# Reading a Binder Interface, One Mutation at a Time

The target is an XRE family transcriptional regulator from Eubacteriales, possibly just one domain of it. Proteins of this family typically use a helix-turn-helix fold to bind DNA.

Target sequence: MIIYKIDVLNELKKHGYNTYKIKKEKIFNQTQMQKMRNGEKITFETLNKLCELTELQPGDILEYRKEI

The binder is a 93-residue minibinder, and two of its helices, the second and the fourth, make the contacts described here.

Starting binder sequence: SVAEEEAALTGAEKREVEAWPMRLGNIIDDYLDAILAEIKKGNMSVKKLERIQREVAAMLLKMIESAKHPRVVAAHVMTFLRETFDEARRYLQ

The predicted pose of the binder on its target:
Amino acid sequence: MIIYKIDVLNELKKHGYNTYKIKKEKIFNQTQMQKMRNGEKITFETLNKLCELTELQPGDILEYRKEI
Amino acid sequence: SVAEEEAALTGAEKREVEAWPMRLGNIIDDYLDAILAEIKKGNMSVKKLERIQREVAAMLLKMIESAKHPRVVAAHVMTFLRETFDEARRYLQ
């Protein structure tokens, strides 16, 4: 299963993208924010933007884990 | 009007005004996180949420009193606060 390794919204906040800024600049819509908040599946488009803003690689954000 | 006041700001004044909702937005984010956690526990109601919103609004308005353009700052901050609490309310629905 693919899971988030990090708290994505907190990582964005560390890079100056709190929820106010994200909404004001329309970086992610409400659905995209909710998916990231809940650890749900995102599109490659959303992942690409996330990597750009956090300066991380996809593998820093997501990980494949075998079921234990 | 608040819109006329904002339109008349210099670049330096605009930057000073914009710093407020960025800083206070972090506080509002922290409240949202705490509220969502209480909702997951089944420990939140619409009435309790509305009371919290009023209390947070009063606290933020008190902080904003020291801003150079408090009406402009309040307009941005209170709009964001309302939108954030509307989001939390949807989790109760």

The site on the target is mostly helical, with Gly16 and Asn18 in loops. It is rich in positive charge: Lys13, Lys21, Lys23, Lys24 and Arg37 are all there. Around them sit the polar residues Thr19, Gln30, Gln34 and Asn38, and one prominent aromatic, Tyr20. The starting binder meets this surface with acidic side chains (Asp29, Asp30, Asp33, Glu83, Glu87) and a few greasier ones (Pro21, Met22, Leu36, Phe80).

The structures are computed models, and every effect on binding is likewise a computed judgment, drawn from how a structure prediction model rated the interface; nothing here was measured. Each mutant is compared with the parent sequence, meaning the best design so far, and replaces it only if it is predicted to bind better.

1. Gain, loss or no change from mutating proline 21 to leucine together with glutamate 87 to alanine? No change, by prediction, so the parent sequence stays. On the binder's second helix, Leu21 still rests against target Tyr20, as Pro21 did. On the fourth helix, Glu87 had a hydrogen bond to target Gln30 and a salt bridge with target Arg37; Ala87 keeps only a faint touch on Gln30. Alanine has no charge to offer Arg37, yet the pair of mutations comes out even, and the two effects can't be separated.

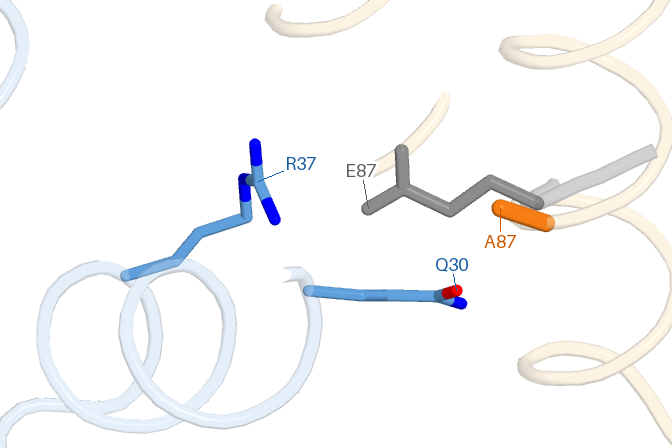
Glutamate 87 to alanine, with the old side chain in gray, the new one in orange, and target residues Gln30 and Arg37 in blue. In every panel, a dashed line is a polar contact in that particular model; the text goes by what most predictions agree on, which may be fewer bonds.

2. Does the mutant with glutamate 87 to tyrosine and arginine 90 to threonine outperform the parent sequence at binding? No, the two are predicted to perform alike, and the parent is kept. Tyr87 swaps the salt bridge for hydrogen bonds to target Gln34 and Arg37, and it lies against Gln30. Arg90, one turn further along the fourth helix, had only a weak contact with Gln30, and Thr90 has no lasting one. Tyrosine is polar as well as aromatic, which may be how it makes up for the lost charge.

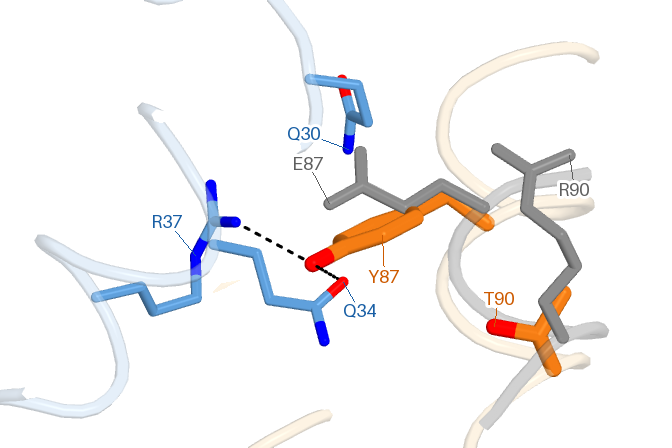
Glutamate 87 to tyrosine and arginine 90 to threonine, shown with target residues Gln30, Gln34 and Arg37.

3. How does glutamate 83 to aspartate rate as a change to the binder? Neutral, most likely, and it isn't carried forward. Glu83, on the fourth helix, forms a salt bridge with target Lys23. Aspartate has the same charge on a shorter side chain, and in the model it only grazes that lysine. Since the predicted binding holds steady, this salt bridge probably contributes little.

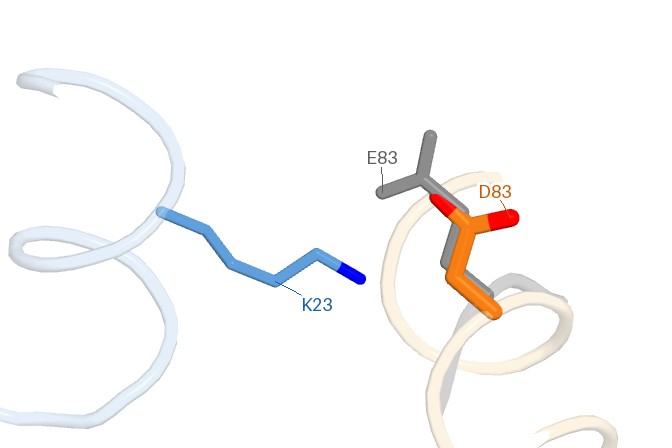
Glutamate 83 to aspartate, shown with target residue Lys23.

4. Is this binder improved by arginine 90 to glutamine? It appears not; the prediction is that nothing changes, and the parent sequence remains. Arg90 sits near the edge of the contact, lightly touching target Gln30. Gln90 instead makes a hydrogen bond to target Gln34, a natural match between two polar side chains. The new bond brings no predicted benefit, and the contacts don't say why.

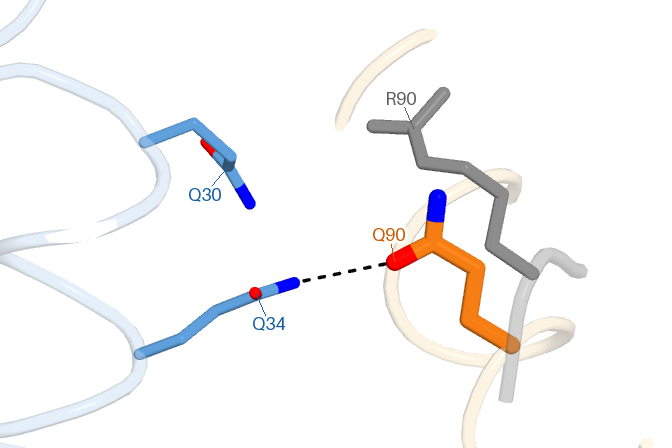
Arginine 90 to glutamine, shown with target residues Gln30 and Gln34.

5. Gain, loss or no change from aspartate 29 to tyrosine? Loss, and a large one by prediction, so the mutant is dropped. Asp29 is on the second helix, where its side chain hydrogen-bonds to both the side chain and the backbone of target Thr19 while pressing against that residue. The model can't place Tyr29 with any confidence, so its new contacts can't be described. A likely reason for the drop is that tyrosine is far bulkier and lacks the small, charged group that engaged Thr19.

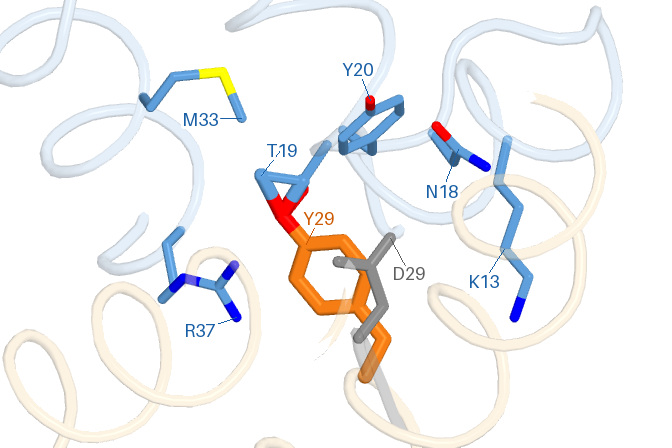
Aspartate 29 to tyrosine, shown with target residues Lys13, Asn18, Thr19, Tyr20, Met33 and Arg37.

6. Does the mutant with proline 21 to alanine outperform the parent sequence? Yes, it is predicted to bind better, and it becomes the new parent. Ala21 still sits against target Tyr20, just as Pro21 did. The neighbors shift: binder Met22 now leans on target Asn18 rather than Tyr20, while binder His76, on the fourth helix, comes into contact with Tyr20. Alanine is smaller than proline, which may leave more room around that tyrosine.

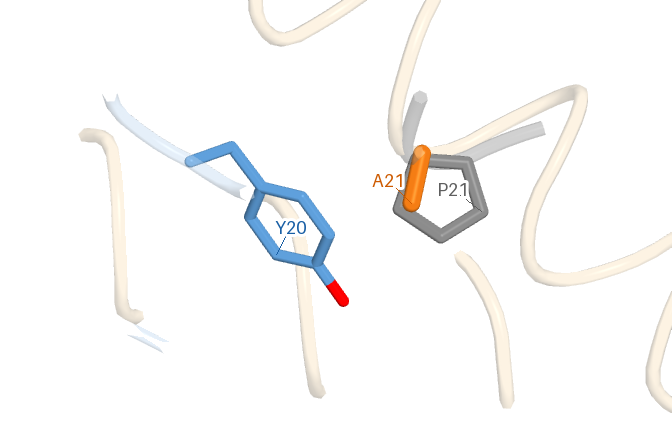
Proline 21 to alanine, shown with target residue Tyr20.

7. How does phenylalanine 80 to tryptophan rate as a change to the binder? Harmful, most likely, and the parent sequence with Ala21 stays. Phe80 lies on the fourth helix, nestled against target Thr19, Tyr20 and Lys23. Trp80 touches the same three residues, so the list of contacts doesn't explain the predicted loss. The extra size of tryptophan is one possible cause.

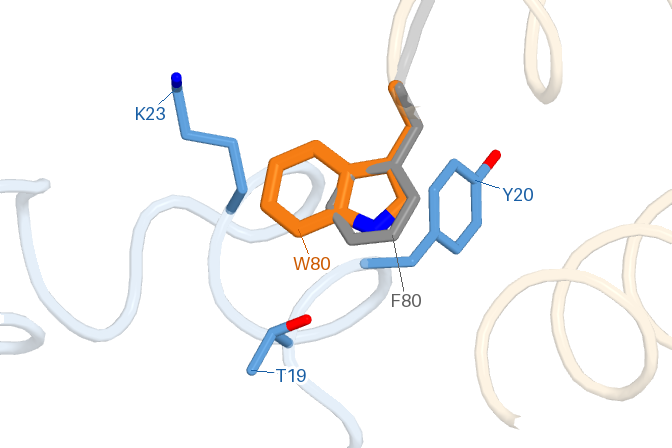
Phenylalanine 80 to tryptophan, shown with target residues Thr19, Tyr20 and Lys23.

8. Is this binder improved by aspartate 30 to glutamate plus tyrosine 91 to phenylalanine? It appears not; binding is predicted to worsen, and neither mutation is kept. Asp30, on the second helix, loses its salt bridge with target Lys13, because Glu30 finds no stable partner. On the fourth helix, Tyr91 gives up a hydrogen bond to target Asn38, and Phe91 rests on Gln34 instead. Phenylalanine has no hydroxyl to replace that bond, which may matter, but this mutant alone can't say which change does the harm.

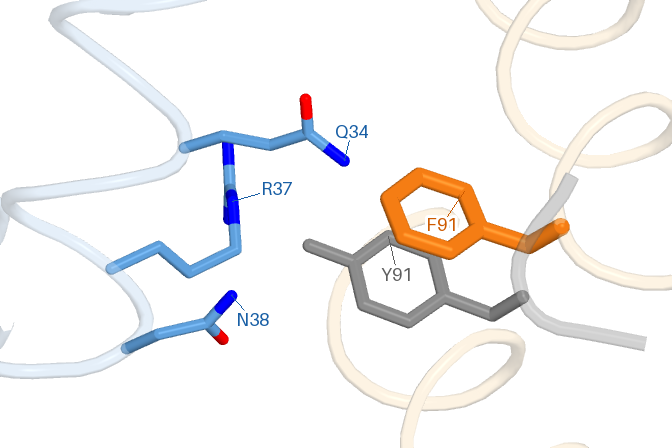
Tyrosine 91 to phenylalanine, shown with target residues Gln34, Arg37 and Asn38.

9. Gain, loss or no change from glutamate 18 to aspartate together with aspartate 30 to asparagine? Loss, by prediction, so the parent sequence holds. Asp18, on the second helix, keeps the salt bridge with target Lys24 that Glu18 had. Asn30 is uncharged and merely brushes target Lys13, where Asp30 formed a salt bridge. Binder Asn26 also settles against target Asn18. The lost charge at position 30 is a candidate cause, but the shorter side chain at 18 can't be ruled out.

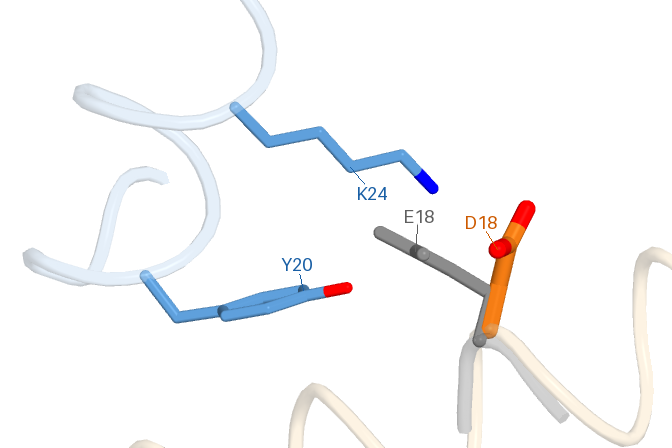
Glutamate 18 to aspartate, shown with target residues Tyr20 and Lys24.

10. Does the mutant with phenylalanine 80 to histidine outperform the parent sequence? Yes, it is predicted to, and it becomes the new parent, now carrying Ala21 and His80. The histidine keeps the contacts Phe80 made with target Thr19, Tyr20 and Lys23. It also adds a hydrogen bond to Thr19 and another to the backbone of Tyr20. Histidine is aromatic but polar, so it can plausibly do both jobs where phenylalanine does one.

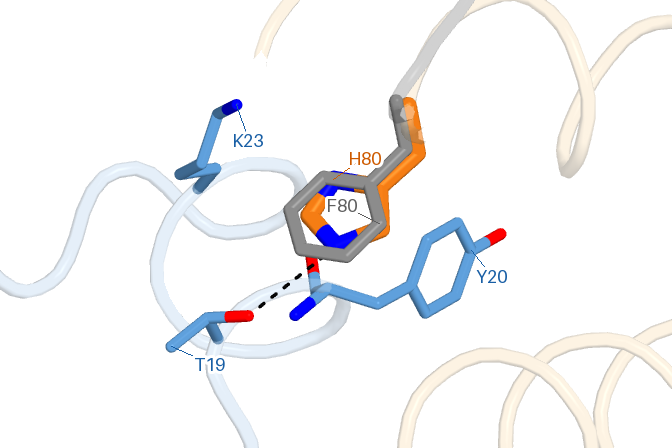
Phenylalanine 80 to histidine, shown with target residues Thr19, Tyr20 and Lys23.

11. How does methionine 22 to asparagine rate as a change to the binder? Harmful, most likely, and it is set aside. On the second helix, the backbone at position 22 hydrogen-bonds to target Asn18 in both versions. What goes is the side chain's contact with target Asn18 and Lys21, and binder His80 also loses its bond to the backbone of Tyr20. Asparagine is shorter and more polar than methionine, so it probably covers the target less well.

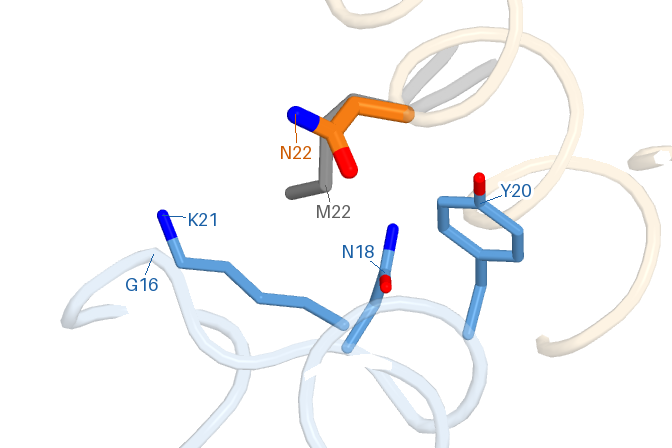
Methionine 22 to asparagine, shown with target residues Gly16, Asn18, Tyr20 and Lys21.

12. Is this binder improved by threonine 84 to serine? It appears not; no change is predicted, and the parent sequence stays. Thr84, on the fourth helix, has only a marginal contact with target Lys23, and so does Ser84. Both are small and carry a hydroxyl, so a flat result is unsurprising. In this model, too, binder His80 loses its hydrogen bond to the backbone of Tyr20.

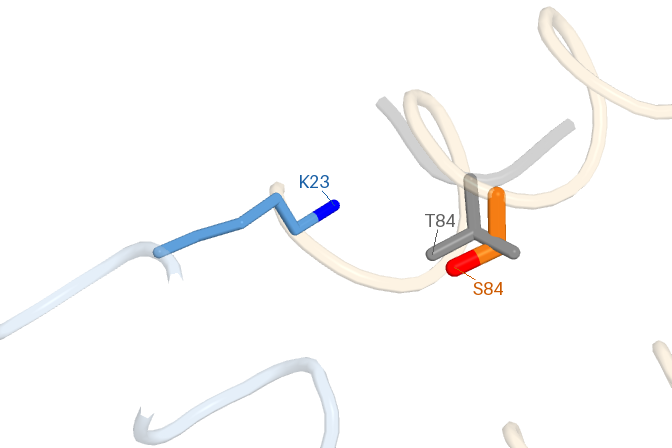
Threonine 84 to serine, shown with target residue Lys23.

13. Gain, loss or no change from aspartate 30 to glutamate, this time on its own? No change, by prediction, and the parent sequence keeps its aspartate. Asp30 forms a salt bridge with target Lys13, while the longer Glu30 again settles on no steady partner. The negative charge is still present, which may soften the loss of the direct contact.

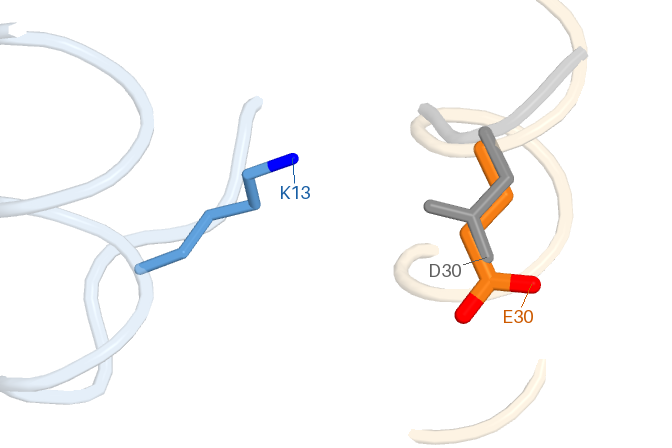
Aspartate 30 to glutamate, shown with target residue Lys13.

14. Does the mutant with glutamate 87 to valine outperform the parent sequence? No, they are predicted to perform alike, so the valine isn't adopted. In this parent, Glu87 forms a salt bridge with target Arg37; Val87, which is uncharged, has slight contact with Gln30, Gln34 and Arg37. Binder Asp33 and Leu36 also let go of Arg37, and His80 lets go of Lys23. In return, binder Tyr91 hydrogen-bonds to target Gln34 and Glu18 lies against Lys24. These gains may offset the losses.

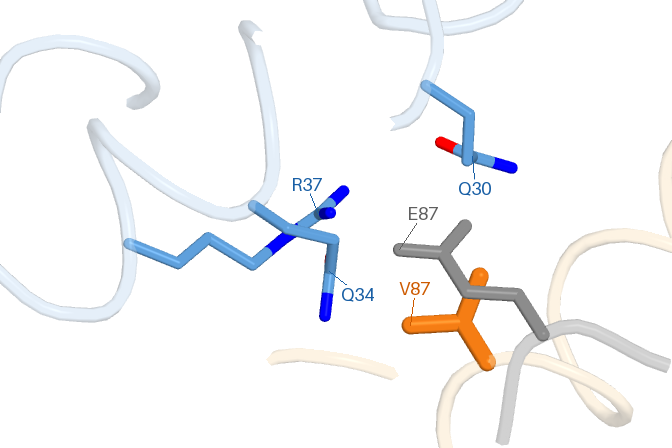
Glutamate 87 to valine, shown with target residues Gln30, Gln34 and Arg37.

15. How do leucine 32 to isoleucine and glutamate 83 to lysine rate as a joint change? Neutral, most likely, and neither is carried forward. Residue 32, on the second helix, just reaches target Arg37 in either form; the two side chains are similar in size and greasiness. Glu83 had a salt bridge with target Lys23, and Lys83, with the same charge as its former partner, makes no lasting contact. The even result again suggests that position 83 matters little.

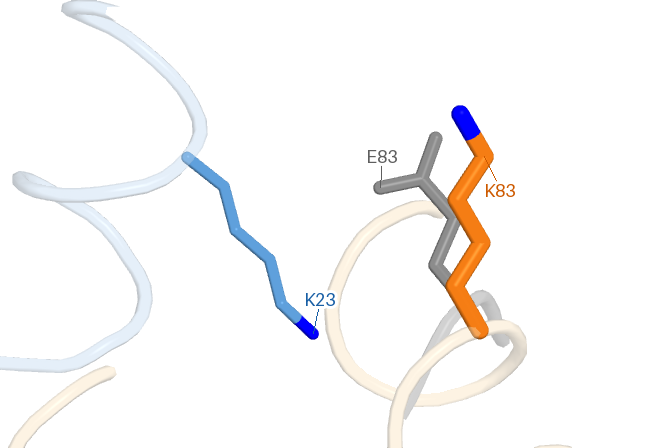
Glutamate 83 to lysine, shown with target residue Lys23.

16. Is this binder improved by leucine 32 to arginine? It appears not; binding is predicted to be far worse, and the parent sequence remains. Arg32 does gain a hydrogen bond to target Thr19. It also brings a positive charge close to target Arg37, and binder Asp33 loses its salt bridge with that same arginine. Repulsion between like charges is the likely cost, and one new hydrogen bond doesn't appear to cover it.

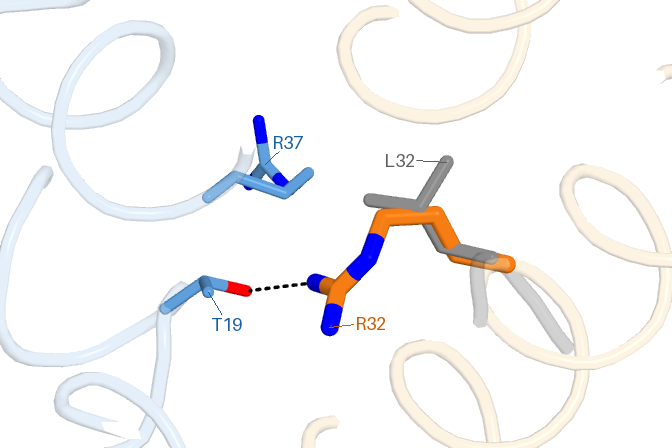
Leucine 32 to arginine, shown with target residues Thr19 and Arg37.

17. Gain, loss or no change from arginine 90 to tyrosine? No change, by prediction, and the arginine stays. In this parent, Arg90 hydrogen-bonds to target Gln30. Tyr90 gives that up for a light touch on target Gln34. A very different side chain produces the same predicted binding, which suggests that this position asks for little.

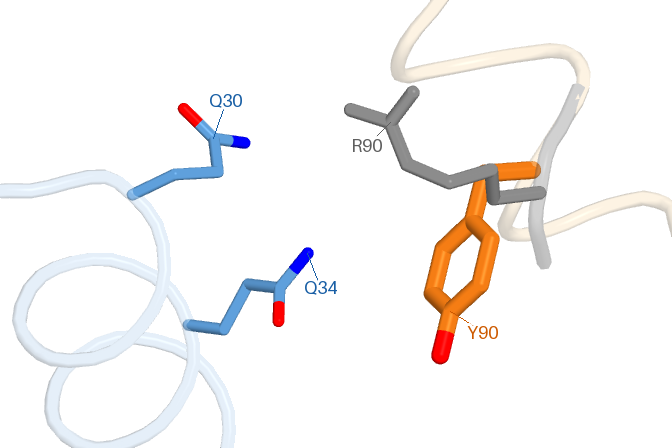
Arginine 90 to tyrosine, shown with target residues Gln30 and Gln34.

18. Does the mutant with leucine 32 to isoleucine and aspartate 33 to asparagine outperform the parent sequence? Yes, it is predicted to, and both mutations are carried forward. Ile32 has the same slight contact with target Arg37 that Leu32 had. Asn33 is uncharged, so the salt bridge between Asp33 and Arg37 is gone, leaving a glancing contact. Elsewhere, binder Glu18 now lies against target Lys24. The contacts don't clearly explain the improvement, and the credit can't be split between the two mutations.

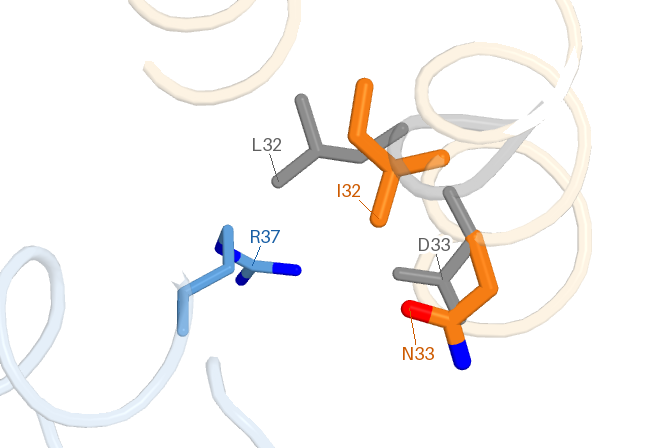
Leucine 32 to isoleucine and aspartate 33 to asparagine, shown with target residue Arg37.

19. How does glutamate 87 to serine rate as a change to the binder? Harmful, most likely, so the parent sequence stands. In this parent, Glu87 has a salt bridge with target Lys23 and a hydrogen bond to target Gln30. Ser87 still rests against Gln30 but loses both of those interactions, while binder Tyr91 moves against Gln34. Serine is short and uncharged, so it can't replace the pairing with Lys23, which may account for the drop.

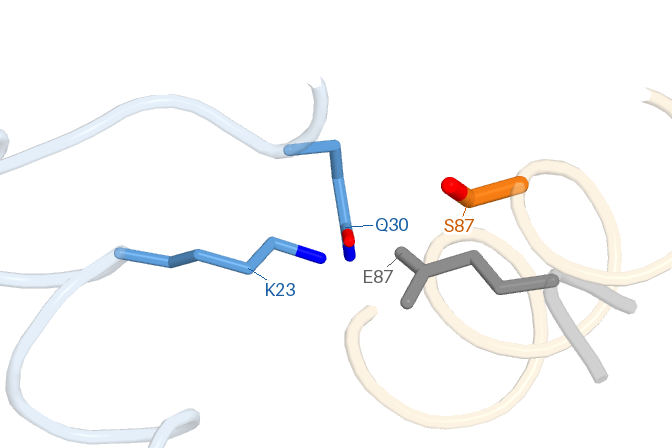
Glutamate 87 to serine, shown with target residues Lys23 and Gln30.

The best design overall is therefore the starting binder with four mutations: proline 21 to alanine, leucine 32 to isoleucine, aspartate 33 to asparagine, and phenylalanine 80 to histidine. It is predicted to bind far better than the starting design, and its modeled interface is a confident one.

Final binder sequence: SVAEEEAALTGAEKREVEAWAMRLGNIIDDYINAILAEIKKGNMSVKKLERIQREVAAMLLKMIESAKHPRVVAAHVMTHLRETFDEARRYLQ

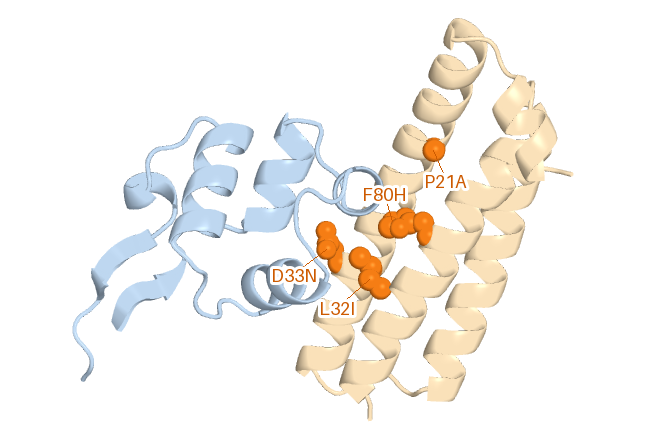
The whole final complex, with the target in pale blue, the binder in pale orange, and the side chains that differ from the start as orange spheres.

What does this target want from a binder? The predictions favor a snug fit around target Thr19 and Tyr20. Position 29 looks best as aspartate, whose side chain holds Thr19; a bulky tyrosine there is predicted to be very costly. Position 80 favors histidine, an aromatic that can also hydrogen-bond, over phenylalanine, and tryptophan fares worse than phenylalanine. Position 21 favors a small alanine beside Tyr20, and position 22 a greasy methionine rather than asparagine.

Charge needs more care. The site is positive, so adding positive charge near Arg37 is best avoided, as arginine at position 32 suggests. Yet not every salt bridge pays. Position 83 tolerates aspartate, and even lysine alongside isoleucine 32. Asparagine at position 33 is part of a predicted improvement, though only in company with isoleucine 32.

Some positions depend on their surroundings. Glutamate 87 can give way to valine at no predicted cost in one parent, while serine hurts in a later one, where the glutamate reaches Lys23; keeping the glutamate is the safer choice. At position 30, glutamate alone is neutral, while asparagine was tried only alongside a change at 18, in a mutant predicted to be worse. Tyrosine 91, which hydrogen-bonds to Asn38, is worth keeping, though its replacement by phenylalanine was never tested alone. Positions 84 and 90 appear tolerant, and so offer little to gain from the changes tried here.